A cysteine from the Cys-x-x-Cys motif typical of thioredoxins marks this site on the thioredoxin domain of Saccharomyces cerevisiae dolichyl-diphosphooligosaccharide--protein glycosyltransferase subunit 3.

Target sequence: LKLANKSPKKIIPLKDSSFENILAPPHENAYIVALFTATAPEIGCSLCLELESEYDTIVASWFDDHPDAKSSNSDTSIFFTKVNLEDPSKTIPKAFQFFQLNNVPRLFIFKPNSPSILDHSVISISTDTGSERMKQIIQAIKQ

Starting minibinder, 73 residues: NRELDAQLRFAGAMAIRQLEQAGRRDEAERLRRIAKRDPPSPADRREMFELMKGSLPPEDRRAMLEAIRAAEQ

Predicted complex (target, then binder):
């Protein structure tokens, strides 16, 4: 979380060495959004590819509206993270096994004071048009 | 059915790692080879499922089999 504040990068990668520490509660006054995706061409996940640019857009729009990474209604911050299967012939990111994920894309929200890393919320990823999907994701993030 | 095939390939990548960790290298290599077929045949989808089903939770196994059966219609 301090890494997110010190890194002006918009989306924090969830590396094998760090994903648990980043996502695990408590992270005071910070919601963490995590995208689990697979953009490797041999996987062929077209929804993952569409969501890649949409997630970038959502994050960029968020920081345009909140340059200090804080939500509009007080001290609460939102940080955006991602784990991506880019090459299945190499190492598979451990976060996929940790959360027992067998489908992609998945989009989770981690609350600041949840009882455990496994007590996360899931944002539904619609198969509707991209604009409707982005609206639904933005709404879920705002509350 | 491109979305089904993508989900099979993703779940297959997870299963290949589990098979390798269990020392089941022949099964992992077979799954790796079948996953490269584009498009997969109905038989390819069934074989991928059989190779990976032990790595799937029961709910995921049921959902995947239902999707495979639906794609065969």
């Amino acid at each position: 979380l301090k890494l997110a504040n010190k890194s002006p990068k918009k989306i924090i990668p969830l590396k094998d060495s760090s994903f648990e520490n980043i996502l695990a509660p408590p992270h005071e006054n910070a919601y963490i959004v995590a995208l689990f995706t697979a953009t490797a061409p041999e996987i062929g996940c077209s929804l993952c590819l569409e969501l890649e640019s949409e997630y970038d857009t959502i994050v960029a729009s968020w920081f345009d509206d909140h340059p200090d990474a804080k939500s509009s209604n007080s001290d609460t911050s939102i940080f955006f993270t991602k784990v991506n299967l880019e090459d299945p012939s190499k190492t598979i990111p451990k976060a996929f096994q940790f959360f027992q994920l067998n489908n992609v894309p998945r989009l989770f929200i981690f609350k600041p004071n949840s009882p455990s890393i496994l007590d996360h919320s899931v944002i539904s990823i619609s198969t509707d048009t991209g604009s409707e999907r982005m609206k639904q994701i933005i709404q879920a993030i705002k509350q | 059915n491109r979305e089904l095939d993508a989900q099979l390939r993703f779940a297959g990548a997870m299963a290949i790692r589990q098979l390798e960790q269990a020392g089941r290298r022949d099964e992992a290599e077979r799954l790796r080879r079948i996953a490269k077929r584009d498009p997969p045949s109905p038989a390819d989808r069934r074989e991928m499922f059989e190779l990976m089903k032990g790595s799937l939770p029961p709910e995921d196994r049921r959902a995947m089999l239902e999707a495979i059966r639906a794609a065969e219609q």

The binder's first helix supplies most of the interface. Its Ala6 lies against target Gly44 and Cys45, its Gln7 hydrogen-bonds to the backbone of target Val104, and its Phe10 sits among target Ala38, Leu85, Phe96 and Asn102 through Val104. All structures and binding outcomes here are computed predictions, not measurements. Each mutant carries replacements in the binder and is compared with the parent, the best design so far.

## Mutant 1

Under Glu3Asp/Ala13Leu/Arg17Tyr, predicted affinity hardly moves. Leu13 reaches target Ile43 and Pro88, while Tyr17 trades arginine's hydrogen bond to the target's Lys90 backbone for contact with Thr91. Binder Phe10 and Leu56 lose contacts, so gains and losses may cancel. The starting design remains the parent.

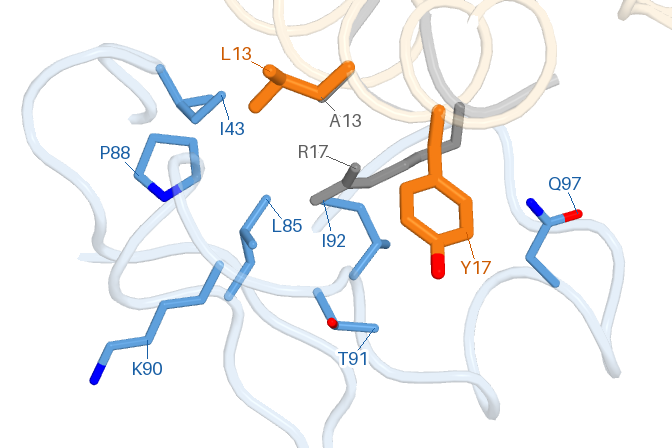
Arg17Tyr and Ala13Leu, old side chains gray and new ones orange, with target residues including Ile43, Pro88 and Ile92 in blue. Here and below, any dashes link polar atoms that lie close in one sampled model; the text follows the consensus of the predictions, so the two can differ.

## Mutant 2

Assuming the binder acquires Ala6Asp/Met14Leu/Arg17Asp, the complex is expected to be far less stable. No reliable binding mode emerges. One plausible cause is Asp6, which forces a charge into the spot where alanine fits against target Gly44 and Cys45.

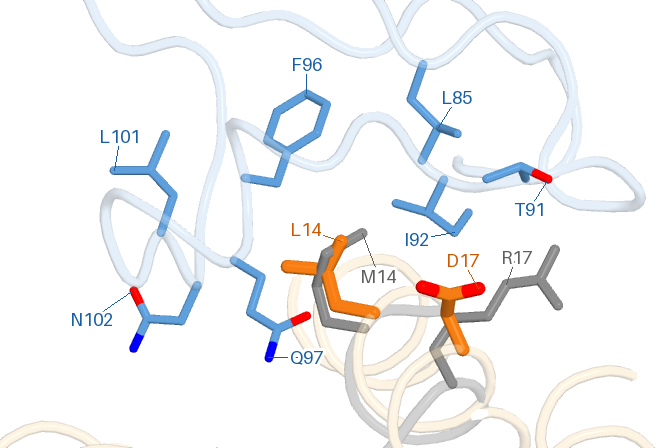
Met14Leu and Arg17Asp with target Ile92, Phe96 and Gln97.

## Mutant 3

The predicted effect of Glu3Asp/Arg17Tyr/Ser55Leu on binding is positive. Tyr17 gives up the bond to target Lys90 but lays its broad ring against Ile92 and Gln97. Asp3 and Leu55 make no lasting contact here. Since the neutral first mutant also has Asp3 and Tyr17, the ring alone cannot take the credit. This mutant becomes the parent.

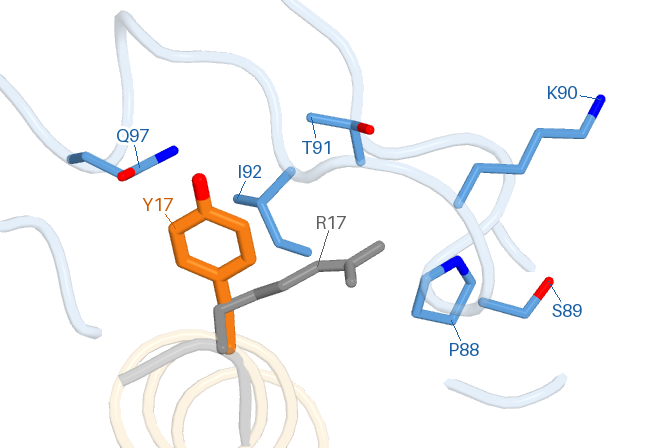
Arg17Tyr with target Lys90, Ile92 and Gln97.

## Mutant 4

Under Ala13Leu/Ile16Ala/Arg25Thr, modelled affinity moves downward. Leu13, like alanine, only grazes the target, while binder Phe10 loses target Ala38 and binder Tyr17 loses target Ile92. Positions 16 and 25 lie off the interface, so any harm there is presumably indirect, perhaps through the binder's own packing.

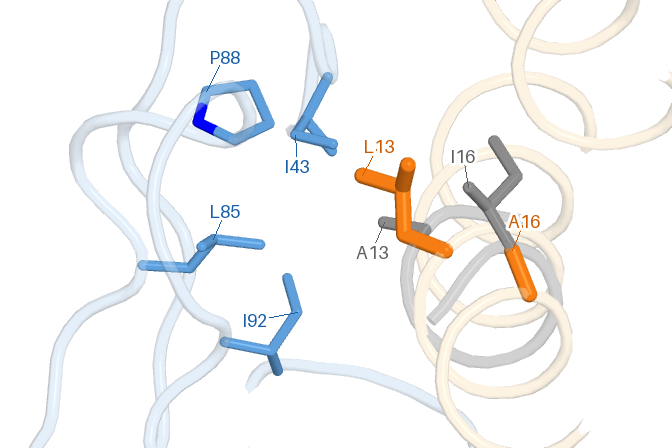
Ala13Leu and Ile16Ala with target Ile43, Pro88 and Ile92.

## Mutant 5

With Ala6Ser/Gln7Tyr/Met14Leu, the complex is predicted to be less stable. Ser6 keeps target Cys45 but loses Gly44, and Tyr7 lacks the hydrogen bond that glutamine's amide makes to target Val104. Leu14 preserves methionine's hydrophobic contacts. Binder Tyr17 and Leu56 also shed contacts, so several small losses may add up.

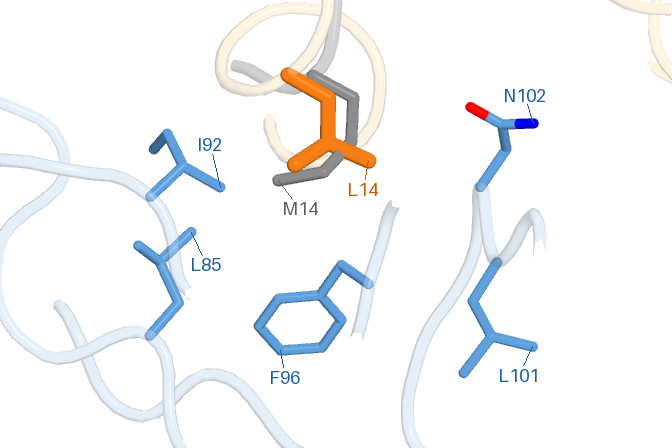
Met14Leu with target Ile92 and Phe96.

## Mutant 6

The computed effect of Met14Ile/Pro40Leu on binding is slightly positive. Ile14 holds target Phe96 but gives up Ile92, and loop position 40 stays clear of the target. The contacts do not explain this small gain. Both replacements pass into the parent.

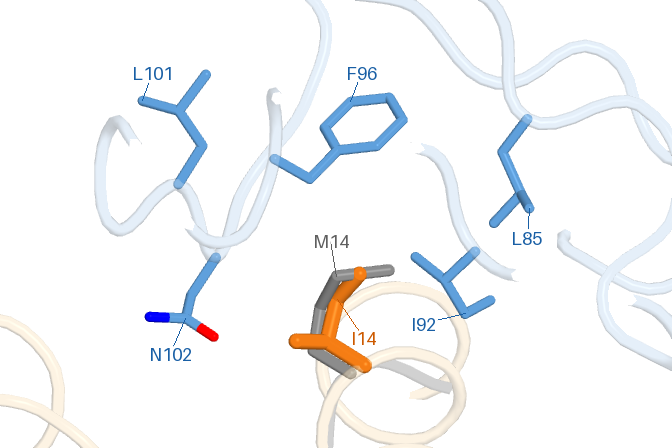
Met14Ile with target Leu85, Ile92 and Phe96.

## Mutant 7

Under Asp3Glu/Ala13Leu/Leu40His, predicted affinity falls. The longer Glu3 hydrogen-bonds to target Ser46 and Leu13 meets target Ile43 and Pro88, but binder Tyr17 leaves target Thr91 and Ile92. That loss or the remote His40 may outweigh the new contacts.

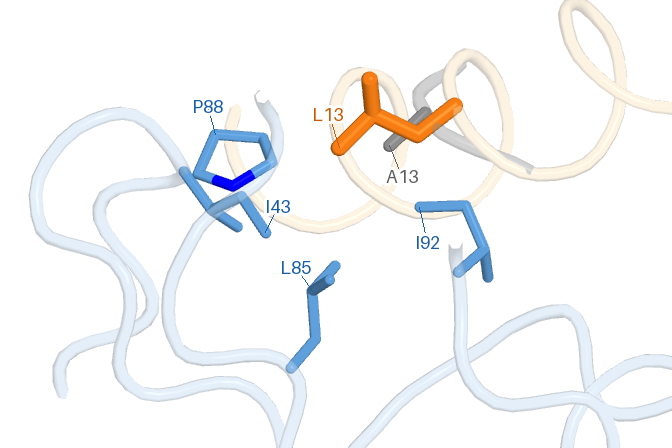
Ala13Leu with target Ile43, Leu85, Pro88 and Ile92.

## Mutant 8

If the binder takes on Ala13Leu/Arg25Thr/Ala43Arg, the modelled complex is about as stable as before. Leu13 turns alanine's glancing contact with target Ile43, Leu85 and Pro88 into hydrophobic packing, perhaps offset by binder Tyr17 losing target Thr91. Binder Thr25 and Arg43 stay outside the interface, and the parent stands.

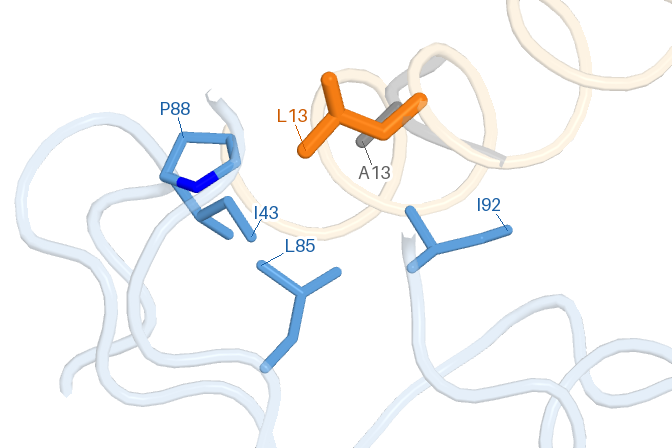
Ala13Leu shown with target Ile43, Leu85 and Pro88.

## Mutant 9

The predicted effect of Asp3Glu/Tyr17Arg/Gln21Glu on binding is neutral. Arg17 keeps target Ile92 and exchanges the ring's contact with Thr91 for hydrogen bonds to the backbone of Pro88, Ser89 and Lys90. Both glutamates merely brush the target. This target loop seems to accept either aromatic packing or hydrogen-bond donors.

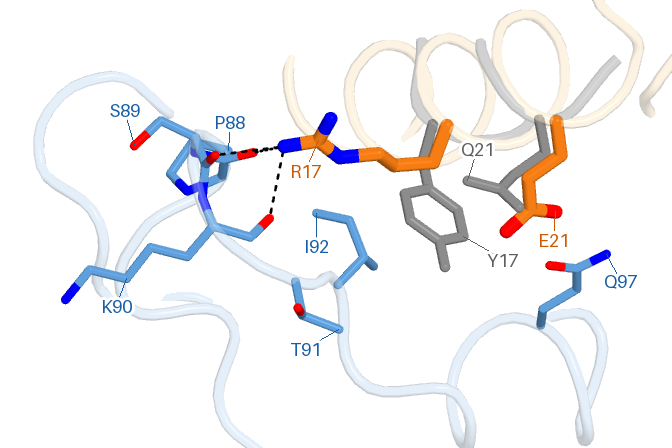
Tyr17Arg and Gln21Glu with target Pro88 through Ile92 and Gln97.

## Mutant 10

Under Ala13Leu/Ala43Arg, computed affinity stays about level. Leu13 again covers target Ile43, Leu85 and Pro88, but binder Ile14 loses target Phe96 and binder Tyr17 loses target Thr91 and Ile92. Bulk at position 13 appears to redistribute packing along the helix.

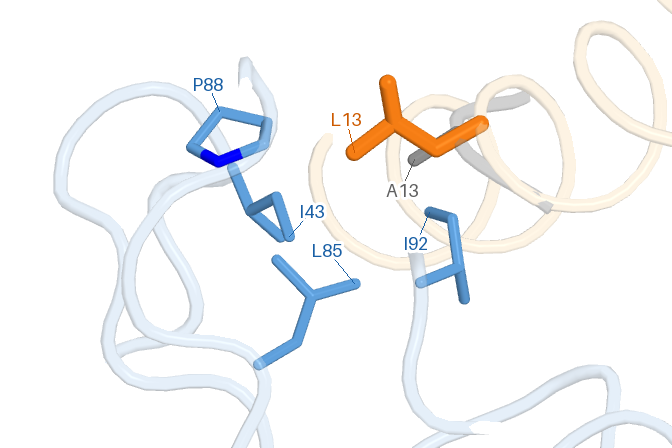
Ala13Leu with target Leu85, Pro88 and Ile92.

## Mutant 11

Assuming the binder acquires Gln7Leu/Arg9Trp/Tyr17Ile, the complex is predicted to be far less stable. The binder cannot be placed reliably, so the cause is uncertain. Leucine's side chain cannot hydrogen-bond to target Val104, and tryptophan may crowd target Ile43 where the flexible arginine fits.

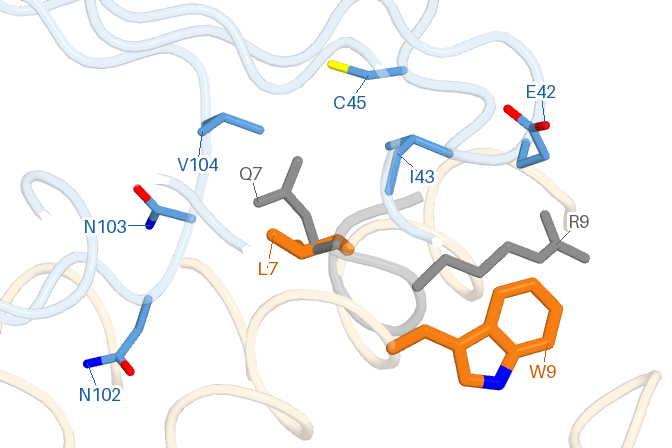
Gln7Leu and Arg9Trp with target Ile43, Asn103 and Val104.

## Mutant 12

The modelled effect of Gln7Tyr/Ile14Leu/Tyr17Asp on binding is neutral. The new side chains retain target Asn103, Phe96 and Ile92 respectively. The bond to target Val104 disappears, though a new one from binder Asn1 to target Ser46 may compensate. Tolerance of Leu14 and Asp17 here points to Asp6 as the likely problem in mutant 2.

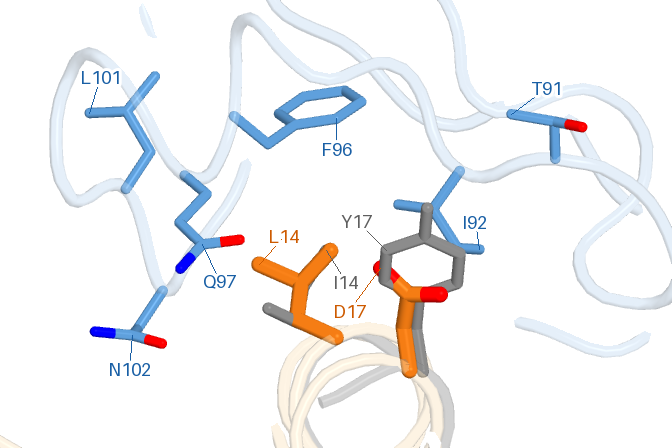
Ile14Leu and Tyr17Asp with target Ile92 and Phe96.

## Mutant 13

Under Phe10Met/Ala13Ile/Pro57Tyr, predicted affinity drops sharply. There is no dependable model of this complex. In the parent, Ala13 and Pro57 only skim the target, whereas Phe10 fills the pocket lined by target Leu85, Phe96 and Val104. Losing that rigid ring is the likeliest cause, although it is never tested alone.

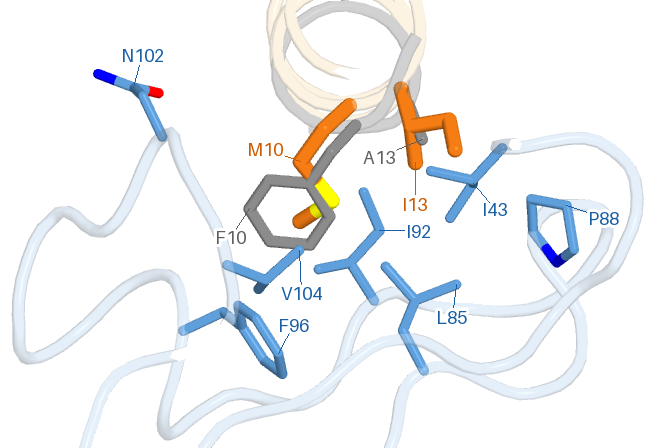
Phe10Met and Ala13Ile with target Leu85, Phe96 and Val104.

## Mutant 14

With Ala11Ser/Tyr17Phe/Gln18Leu, the complex is expected to be less stable. Ser11 gains a hydrogen bond to the backbone of target Asn102, but binder Leu56 loses that residue and binder Ile14 loses target Phe96. Phe17 keeps only target Ile92, and position 18 remains marginal. Enlarging position 11 may disturb the packing around it.

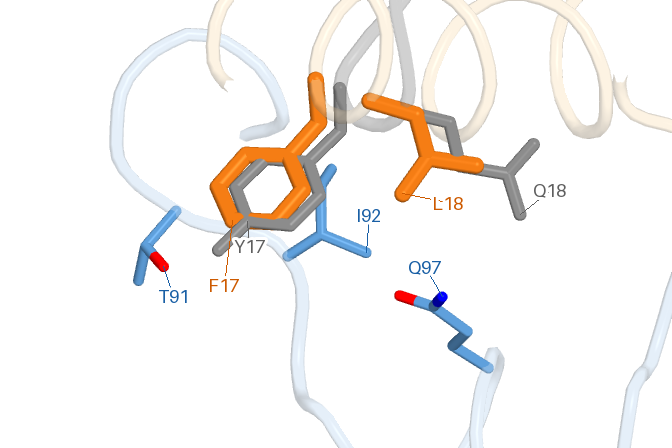
Tyr17Phe and Gln18Leu with target Thr91, Ile92 and Gln97.

## Mutant 15

The computed effect of Gln7Tyr/Ala13Tyr/Gln21Arg on binding is neutral. Tyr7 stays against target Asn103 without bonding to Val104, while Tyr13 rests on target Ile43 and Pro88, possibly making up the difference. Arg21 finds no stable partner on the target.

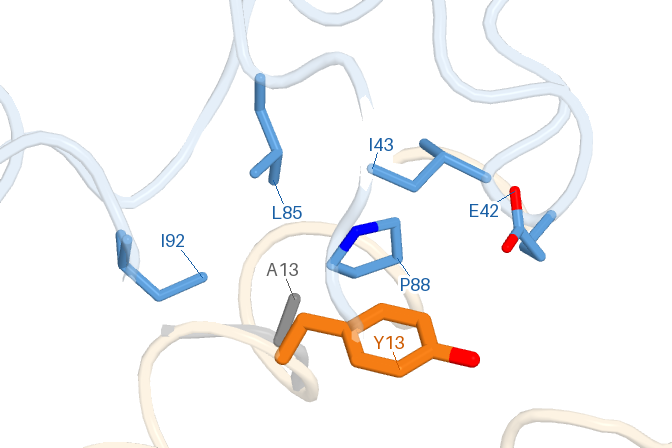
Ala13Tyr with target Ile43 and Pro88.

## Mutant 16

Under Ala6Asp/Gln7Leu/Leu56Asn, modelled affinity moves steeply downward. No trustworthy binding mode remains. Asp6 would bring charge against target Gly44 and Cys45, Leu7 would forfeit the backbone hydrogen bond, and Asn56 would change the packing at target Asn102. The first two each appear in another severe loss, making both suspects.

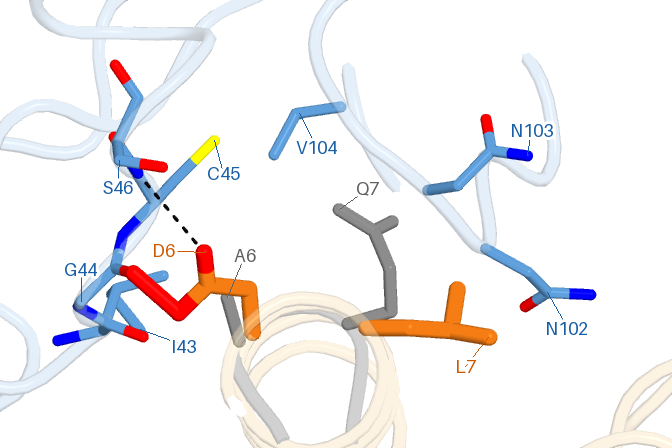
Ala6Asp and Gln7Leu with target Gly44, Cys45 and Val104.

## Mutant 17

If the binder takes on Ala11Val/Ile14Leu/Tyr17Arg, the predicted complex is less stable. Val11 presses on target Asn102, which alanine scarcely reaches, while binder Leu56 loses that contact and binder Phe10 loses target Ala38. Leu14 keeps target Phe96 and Arg17 bonds to the target's loop backbone. Both are tolerated elsewhere, so suspicion again falls on position 11.

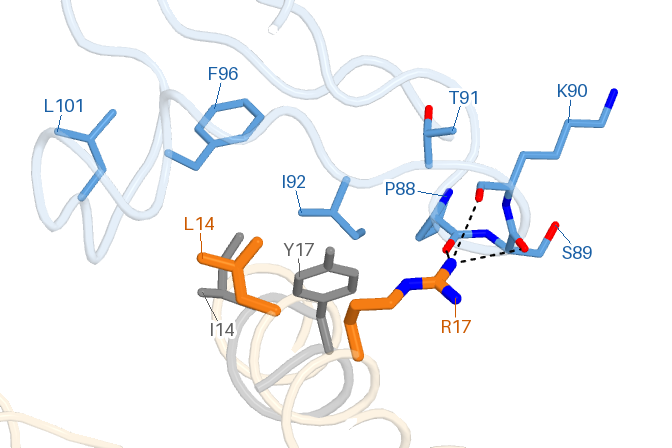
Tyr17Arg and Ile14Leu with target Pro88 through Ile92 and Phe96.

## Mutant 18

The predicted effect of Ala6Ser/Ile14Leu/Tyr17His on binding is neutral. Ser6 keeps target Gly44 and Cys45, Leu14 keeps target Phe96, and His17 holds target Ile92 without Thr91. Serine appears small enough for position 6, at least in this combination.

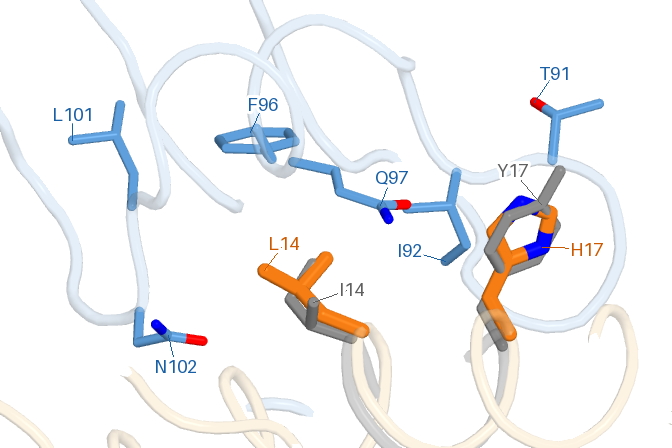
Ile14Leu and Tyr17His with target Thr91, Ile92 and Phe96.

## Mutant 19

Under Asn1Met/Ala13Leu/Ala43Arg, predicted affinity moves upward. Leu13 contacts target Pro88, while binder Tyr17 leaves target Thr91 and Ile92. Binder Arg2 now hydrogen-bonds to target Ser46, lies against Leu47 and forms a salt bridge with Glu50. The neutral mutant 10 lacks only Asn1Met, which therefore makes the difference in this background. Met1 has no lasting target contact, so it may act by repositioning Arg2. All three replacements are kept.

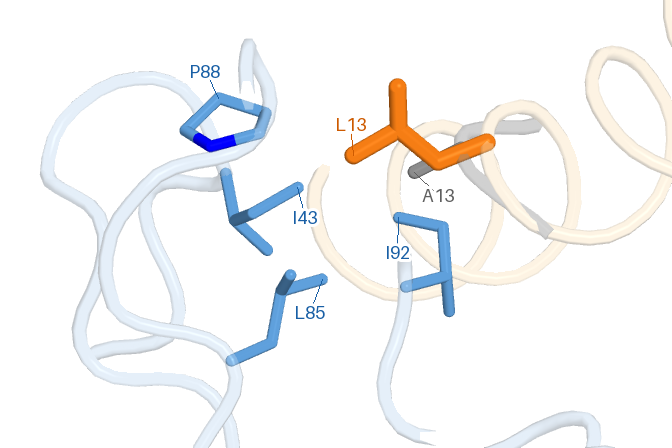
Ala13Leu with target Pro88, Ile43 and Leu85.

## The design and the site

Mutant 19 is the best design overall, predicted to bind far better than the start, with moderate confidence in its interface. It carries Asn1Met/Glu3Asp/Ala13Leu/Met14Ile/Arg17Tyr/Pro40Leu/Ala43Arg/Ser55Leu.

Final sequence: MRDLDAQLRFAGLIAIYQLEQAGRRDEAERLRRIAKRDPLSPRDRREMFELMKGLLPPEDRRAMLEAIRAAEQ

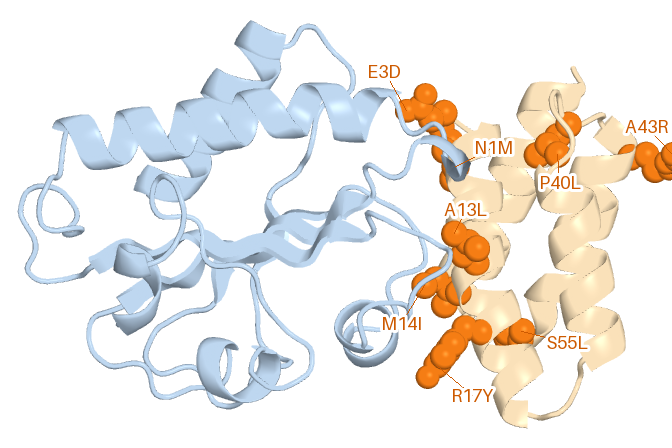
The final complex, target pale blue and binder pale orange, with side chains that differ from the start as orange spheres.

The predictions favor a helix that sets Phe10 into the pocket at target Leu85, Phe96 and Val104, with a small residue at position 6 against target Gly44 and Cys45 and an aliphatic one at 14 against target Phe96. Glutamine at 7 supplies a hydrogen bond to the target backbone, though tyrosine is sometimes tolerated. Positions 13 and 17 accept varied side chains, and extra packing there does not reliably help.

At the edges, the final model has binder Arg2 paired with target Glu50, although near the like charge of target Arg133. Binder Asp3 now hydrogen-bonds to target Ser46 and the Leu47 backbone, and binder Leu56 and Asp60 hold target Asn102.

Judging from combined replacements, the predictions disfavor aspartate at binder position 6, leucine at 7, loss of the ring at 10, and serine or valine in place of alanine at 11.